# A nanobody against interleukin-4, one variant at a time

The binder covered a mostly helical surface of interleukin-4, an immune cytokine, here from a bony fish (Clupeocephala). On this surface, a hydrophobic patch lay beside a polar region bearing glutamate, histidine and arginine. All structures and binding effects described here were computed, and none was measured.

Target sequence, possibly a single domain: MRTFLLLVLTLVPVSESKLKIDEILLMEIIQSVNGILNGKGEKMDLDQFIPDIYETGHYSKKTLCQAGMALKGKIPSRSHLQRQLNAYAAYTGTGNCSVSTSGECTMKEFLEKTKACCHYLYSAQRT

Starting nanobody: DVQLVESGGGLVQPGGSLRLSCAASESAFSYNIMAWYRQGPGEQRELVAVIFTSGKIAYADSVKGRFTISRDNAKNMVYLLMSNLRPEDTAVYYCNRLGGTPWGQGTQVTVSS

A model of the two together, with the target as the first chain:
């Protein structure tokens, strides 16, 4: 019996004292988008056009900041999605972003890509 | 223009309780993700608790189980109920939208042994 100690002592995972706010924000954004797309959440004109900030295929925290900027003036100021995107940008320190694209997409396509971006970022934060 | 007024701070013994209040002057308050922060002497301001519009709540590990954040959207109020206070909880406490500016004046909490 000498199997001490490679045991499994829990390597106390050093430490996850972090609040996980950005993970919660990403999930809240996804839930808001799903509610809009399935008609059970906030109402939105899904056929309107919006700058296609996802046209390069690059997903990042800055891309979500750009999503919040692109939505301004396209949706009501009383919008959970708008407020969630603004909070994410501010919390992650990406608040100095600009929208510069050559094309447009529908709001529906934009929201589907916003959700995909959130899933990507959520996975990237979990090891 | 958003104004944030914190109140309810004071001097309290270790193990004591305080209830902080935050009045916000924004008509779309119910759409804001709200948070409490604190700043001790010579320290950076740190996030303490967050309440999301969904009702989800997150706490810093240092206060989990002792502090409770809540909100009253009808009154544009956020609260922080602090229990089992310790000297290290001594700080100026601020409320704000998550990631928001500007800051209010804050309310001083002092836990003296």

Numbering is sequential along each chain and follows no antibody scheme. In the binder's CDR1 loop, Y31 rested against target R78, S79, H80 and R83, while E26 formed a salt bridge and N32 a hydrogen bond with that same R83. In CDR2, T53 touched target H80, S54 hydrogen-bonded to target E28, and K56 paired with that glutamate's charge. Binder L47, V50, F52 and L98 together covered the hydrophobic patch of target L19, I21, I24, L25 and Y91.

Each variant was made from, and compared with, the best design so far, called the parent.

## 1. Y31E

The predicted consequence of Y31E was much weaker binding. The tyrosine had spanned target R78, S79, H80 and R83, whereas glutamate only grazed the arginines. The binder shifted, and its T53 left target H80. A complementary charge apparently could not replace the tyrosine's broad surface.

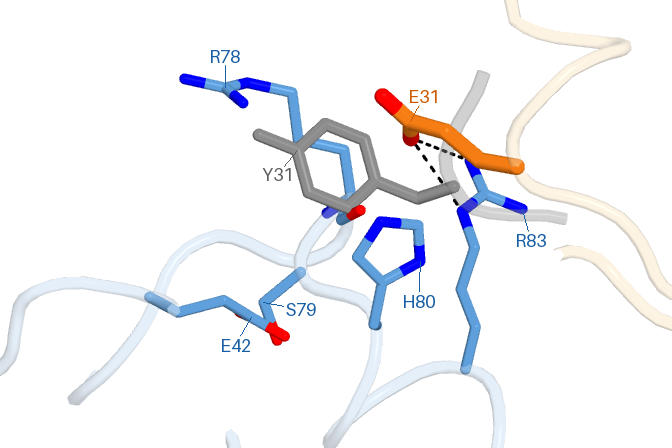
Y31E beside target R78, S79, H80 and R83, with the old side chain gray, the new one orange and target residues blue. Dashes in these pictures mark polar contacts in a single prediction; some don't hold up in repeat predictions, and the text doesn't count them.

## 2. N32E and S54K

N32E with S54K was flagged for a large predicted loss of affinity. Binder E32 replaced a hydrogen bond to target R83 with packing and a salt bridge, but K54 lost the serine's bond to target E28 and found no stable partner. The salt bridges of binder E26 and K56 also disappeared. Either mutation could have been responsible.

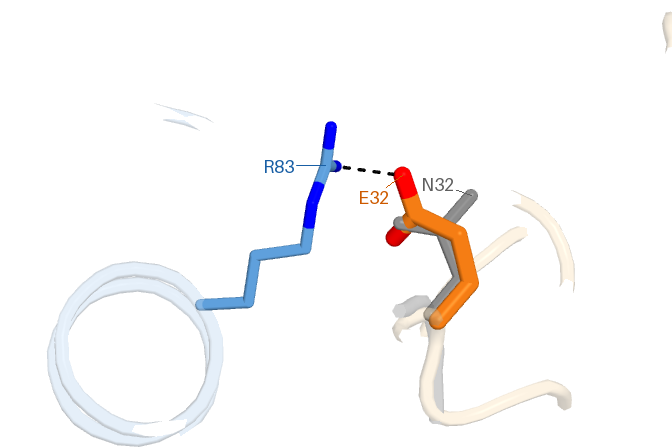
N32E beside target R83.

## 3. A58V

Checked computationally, A58V looked like an upgrade. This CDR2 alanine had only brushed target L19, I21 and I24, while valine settled against I21. The added hydrophobic contact plausibly outweighed the loss of the salt bridge between binder K56 and target E28. This variant became the parent.

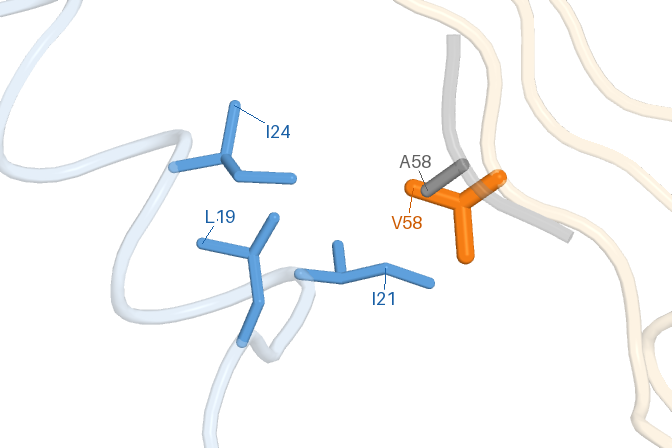
A58V beside target L19, I21 and I24.

## 4. F52Y and K56Y

The variant with F52Y and K56Y was expected to bind far more weakly than the parent. Binder F52 had lain against target I24 and L25, and K56 had skimmed target I24 and E28. The variant could not be placed reliably, so its contacts were unknown. Burying a hydroxyl at position 52 may have been costly, but neither mutation was tested alone.

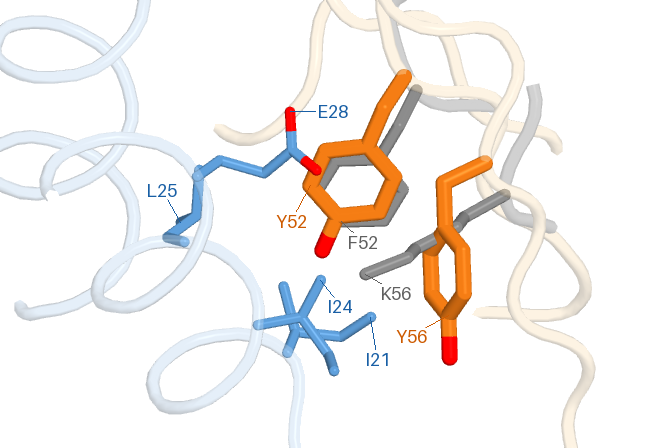
F52Y and K56Y with target I21, I24, L25 and E28.

## 5. Y31L and T53S

Y31L with T53S gave a worse predicted binder. Leucine kept the tyrosine's contacts with target R78 and H80 and exchanged S79 for R83. Serine, lacking threonine's methyl group, scarcely reached target H80. A new hydrogen bond from binder S27 to target R78 apparently did not compensate.

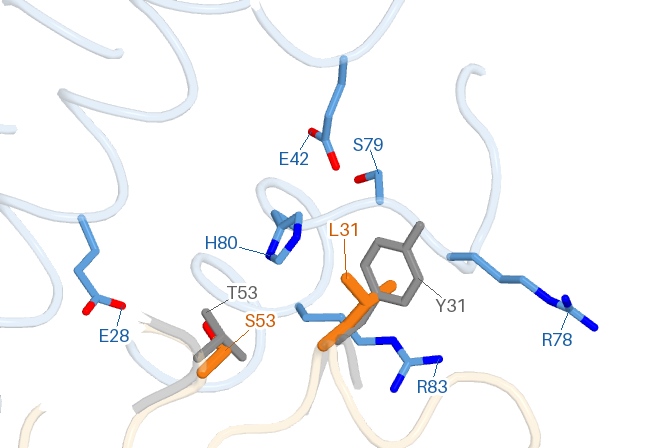
Y31L and T53S near target R78, S79, H80 and R83.

## 6. A28D

As for A28D, modelled binding ended up about where it had been. The CDR1 alanine had hardly met target R78 and R83, while aspartate leaned on R78 and formed salt bridges with both. The cost of stripping water from charged groups may have cancelled the attraction. The mutation was not kept.

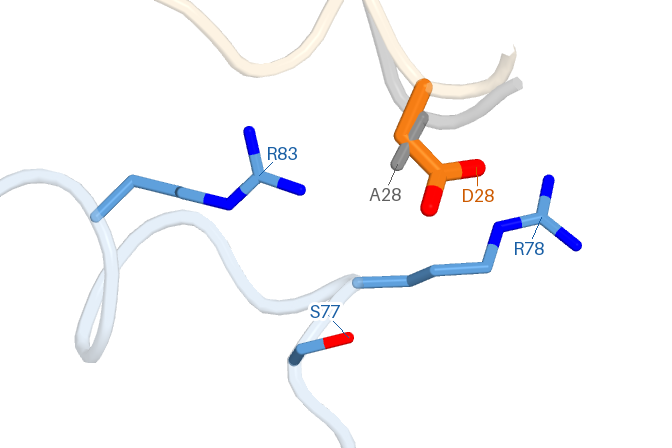
A28D beside target S77, R78 and R83.

## 7. Y31L and L98R

The computed effect of Y31L with L98R was a steep decline in binding. In the parent, Y31 had covered target R78, S79 and H80, and L98 in CDR3 had nestled against target I21, L25 and Y91. No dependable arrangement emerged for the variant. Arginine would probably suit that hydrophobic patch poorly, although its share of the loss was not isolated.

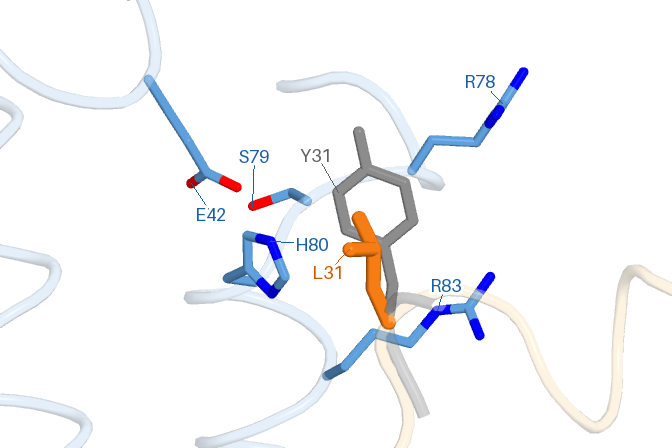
Y31L near target R78, S79, H80 and R83, with the variant laid onto the earlier design's pose.

## 8. Y31I

Y31I registered as a large loss of predicted affinity. Isoleucine contacted target R78 and R83 but gave up S79 and H80, and binder T53 also lost target H80. Hydrophobicity alone therefore seemed insufficient at position 31, where the tyrosine's shape and reach probably mattered.

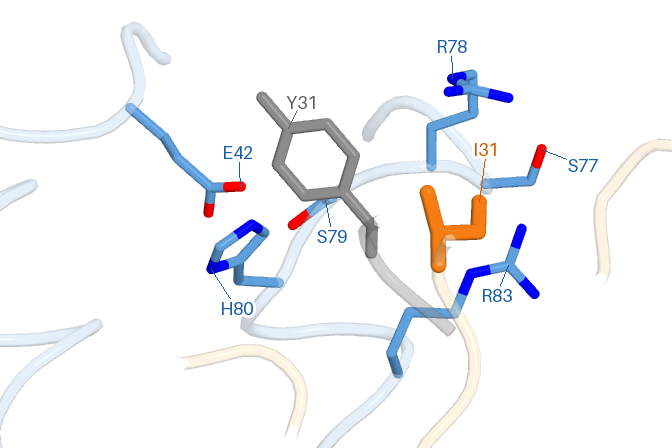
Y31I beside target R78, S79, H80 and R83.

## 9. G99N

In silico, G99N looked like a major downgrade. The CDR3 glycine had only grazed target A90. Asparagine pressed against target A90 and Y91, and binder V58 gained contact with target I24. These added contacts did not explain the result; perhaps the loop needed a backbone conformation that glycine adopts more easily.

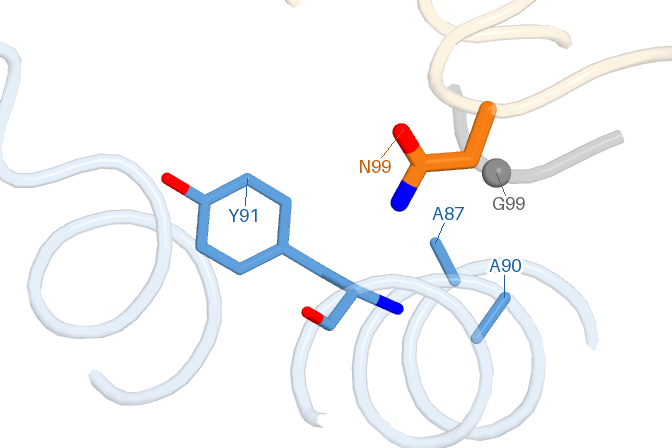
G99N beside target A87, A90 and Y91.

## 10. I33Y and F52M

With I33Y and F52M, the binder was expected to hold the target much more weakly. Binder I33, in CDR1, had lightly touched target L25 and A87, while F52 had covered target I24 and L25. The variant's position was too uncertain to read. Crowding at 33 and loss of the ring at 52 were both possible causes.

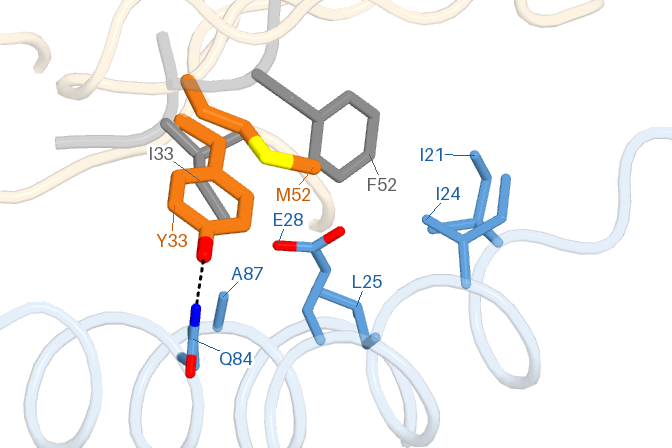
I33Y and F52M with target I24, L25, E28 and A87.

## 11. Y31T and I33Y

Y31T with I33Y made a far worse predicted binder. Binder Y33 firmed up the isoleucine's faint contacts with target L25 and A87 and hydrogen-bonded to target E28. However, T31 lost the tyrosine's packing and merely skimmed target R83. The binder moved, separating its E26 and N32 from target R83 and its T53 from target H80. Local gains can thus accompany wider losses.

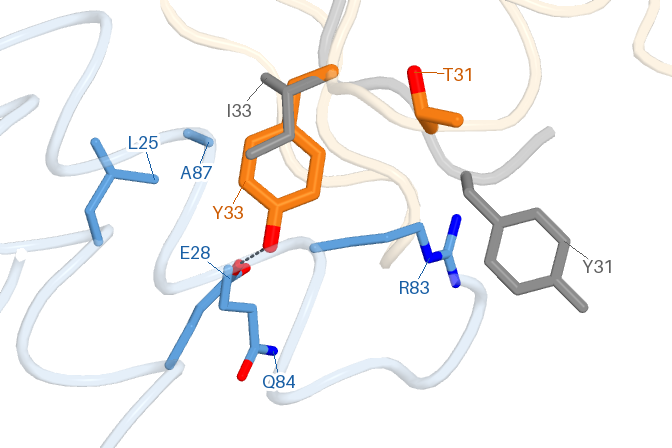
Y31T and I33Y near target L25, E28, R83 and A87, with the old binder laid onto the new pose.

## 12. N32D and I33T

As for N32D with I33T, the binder ended up with better predicted binding. Aspartate, similar in shape to asparagine but charged, turned the hydrogen bond with target R83 into a salt bridge with close packing. Position 33 stayed marginal, brushing target L25 and E28 instead of L25 and A87.

Binder T53 traded its contact with target H80 for a hydrogen bond to target Q84, and S54 added packing and a backbone hydrogen bond with target E28. Charge pairing, extra room at 33, or both may have helped. Both mutations passed into the new parent.

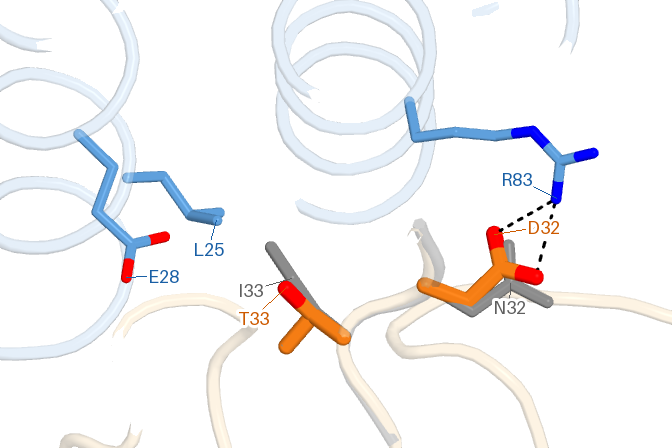
N32D and I33T near target L25, E28 and R83, with the old binder laid onto the new pose.

## 13. D32Y

The modelled consequence of D32Y was much poorer binding. Tyrosine still lay against target R83, but a hydrogen bond replaced the salt bridge. This single mutation suggested that a compact, negatively charged side chain suited the arginine better than a bulky neutral one.

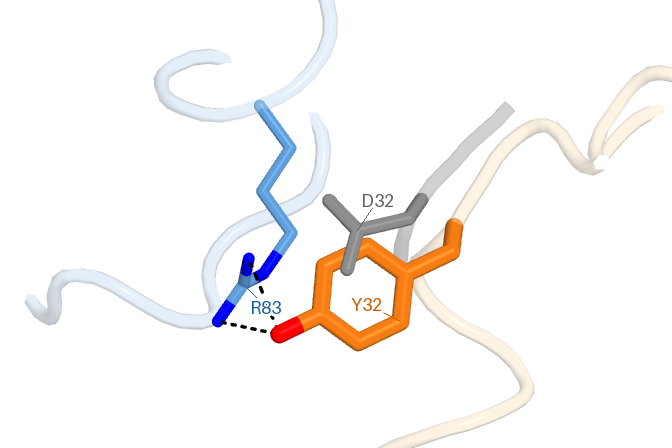
D32Y beside target R83.

## 14. T33Y and V50L

T33Y with V50L was flagged for a large drop in computed affinity. Where threonine had made only glancing contact, Y33 met target L25 and hydrogen-bonded to target E28 and Q84. Binder L50 pressed on target I21, which valine had hardly reached. Meanwhile, binder F52 lost I21, T53 lost its bond to Q84, and S54 lost its backbone bond to E28. The larger residues seemed to take their neighbors' partners.

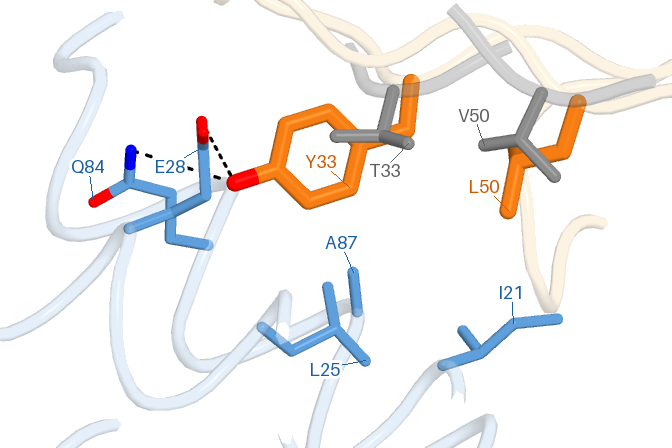
T33Y and V50L beside target I21, L25, E28 and Q84.

## 15. Y31P and F52L

Modelled together, Y31P and F52L looked like a severe downgrade. Of the tyrosine's target partners, proline kept only R83. Leucine kept target E28 but lost I21, I24 and L25. The binder shifted, gaining contacts through L47 and V58 while A28 and S54 lost packing, and its T53 went from target Q84 back to H80. Removing either ring could have contributed.

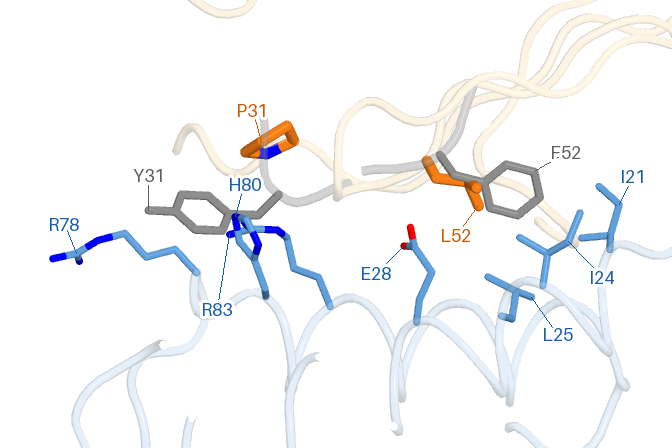
Y31P and F52L with target I21, I24, L25, E28 and R83.

## 16. E26K and L98A

The variant carrying E26K and L98A was expected to bind far less tightly. Binder E26 had formed a salt bridge with target R83, and L98 had rested on target L25 and Y91. No trustworthy complex was obtained. Lysine might repel the arginine, and alanine might leave a gap, but the two effects could not be separated.

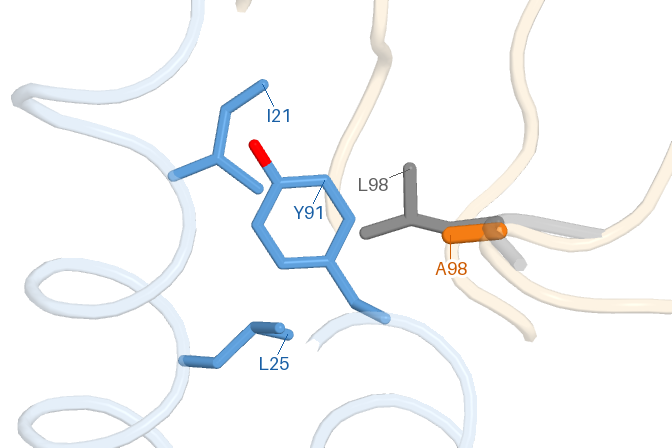
L98A near target I21, L25 and Y91, with the variant laid onto the earlier design's pose.

## 17. Y31F and D32G

Y31F with D32G yielded a much worse predicted binder. Phenylalanine held none of the tyrosine's contacts steadily, and glycine lost the salt bridge, scarcely touching target R83. The binder moved, and its A28 stopped packing against target R78. Because the aspartate was removed too, this did not establish a need for the tyrosine's hydroxyl.

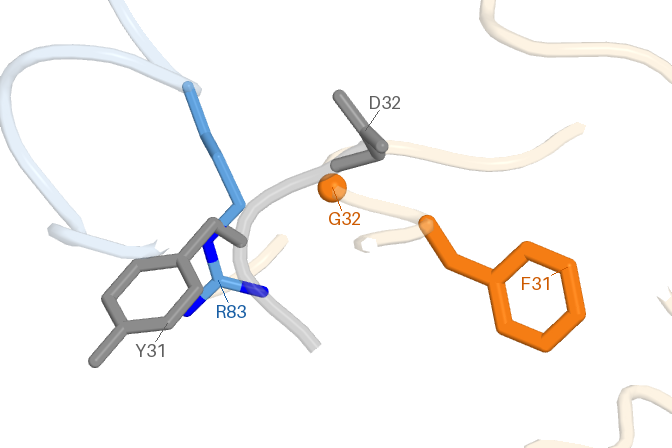
Y31F and D32G near target R83, with the old binder laid onto the new pose.

## 18. T53S and S54L

As for T53S with S54L, predicted binding came out stronger. Threonine had hydrogen-bonded to target Q84; serine instead packed against it, bonded to target H80 and made a backbone hydrogen bond with target E28. At 54, leucine gave up serine's side-chain bond to E28 but kept the backbone bond and packing, and extended to target Q31 and H80. Binder L47 also gained contact with target I21.

A smaller residue beside a larger one may have let CDR2 fit the helices more closely. The pair was carried forward as the parent.

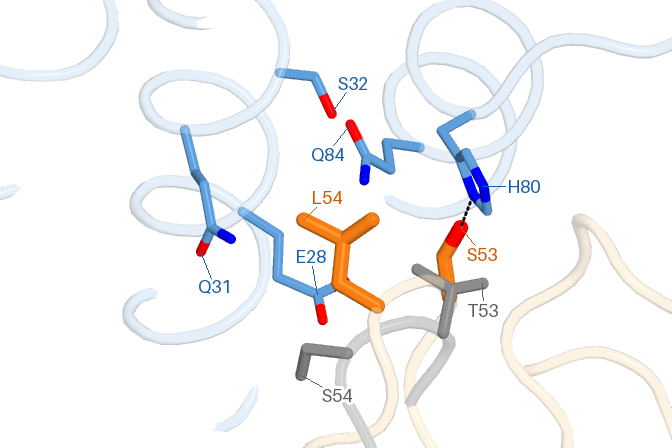
T53S and S54L beside target E28, Q31, H80 and Q84.

## 19. A28W and L54K

The computed effect of A28W with L54K was weaker binding. Tryptophan lay against target R78 and R83, which alanine had only brushed. Lysine kept target H80 but lost the leucine's contacts with target E28 and Q31. Binder L47, S53 and L98 also lost packing against target I21, Q84 and L25, respectively. These losses probably outweighed the tryptophan's contacts, and the parent was retained.

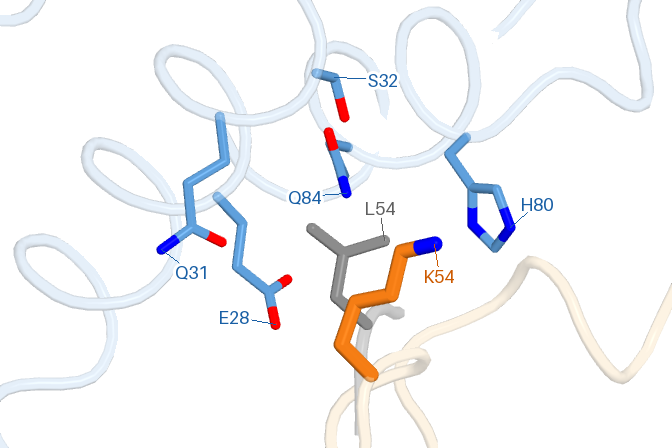
L54K beside target E28, Q31, H80 and Q84.

## The best design and what the target favored

Variant 18 was the best overall. It carried N32D, I33T, T53S, S54L and A58V, had a confidently modelled interface, and was predicted to bind far better than the starting nanobody.

Final sequence: DVQLVESGGGLVQPGGSLRLSCAASESAFSYDTMAWYRQGPGEQRELVAVIFSLGKIVYADSVKGRFTISRDNAKNMVYLLMSNLRPEDTAVYYCNRLGGTPWGQGTQVTVSS

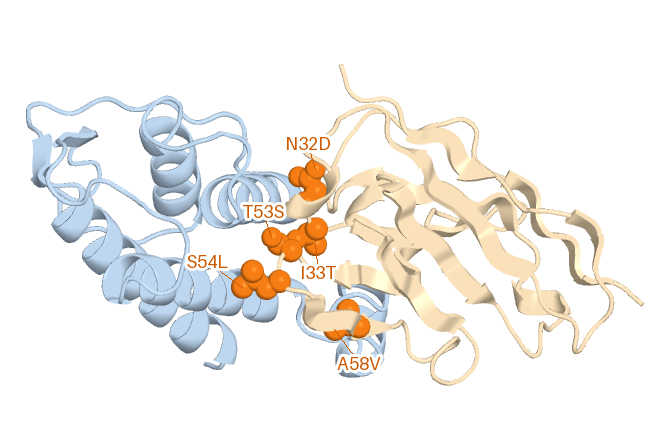
The final complex, with the target pale blue, the binder pale orange and side chains that differ from the start shown as orange spheres.

Around target R78, S79, H80 and R83, the predictions favored tyrosine at binder position 31 for broad packing, and aspartate at 32 to pair with R83. Every variant that replaced Y31 fared worse, while extra salt bridges from binder position 28 brought no clear benefit.

Over the hydrophobic patch, they favored nonpolar side chains: binder F52 and L98, supported by V58 and framework L47. F52 and L98 were only ever changed alongside other residues, so their individual importance remained an inference. Near target E28, H80 and Q84, the preferred combination was a small polar serine at binder position 53 and a leucine at 54, both making backbone hydrogen bonds with E28.

The predictions also favored keeping glycine at binder position 99 and a modest side chain, such as threonine, at 33. They argued against tyrosine at 32 and, from paired mutations only, against tyrosine at 33, lysine at 54 and arginine at 98. On this surface, a new contact was seldom enough when established ones were lost around it.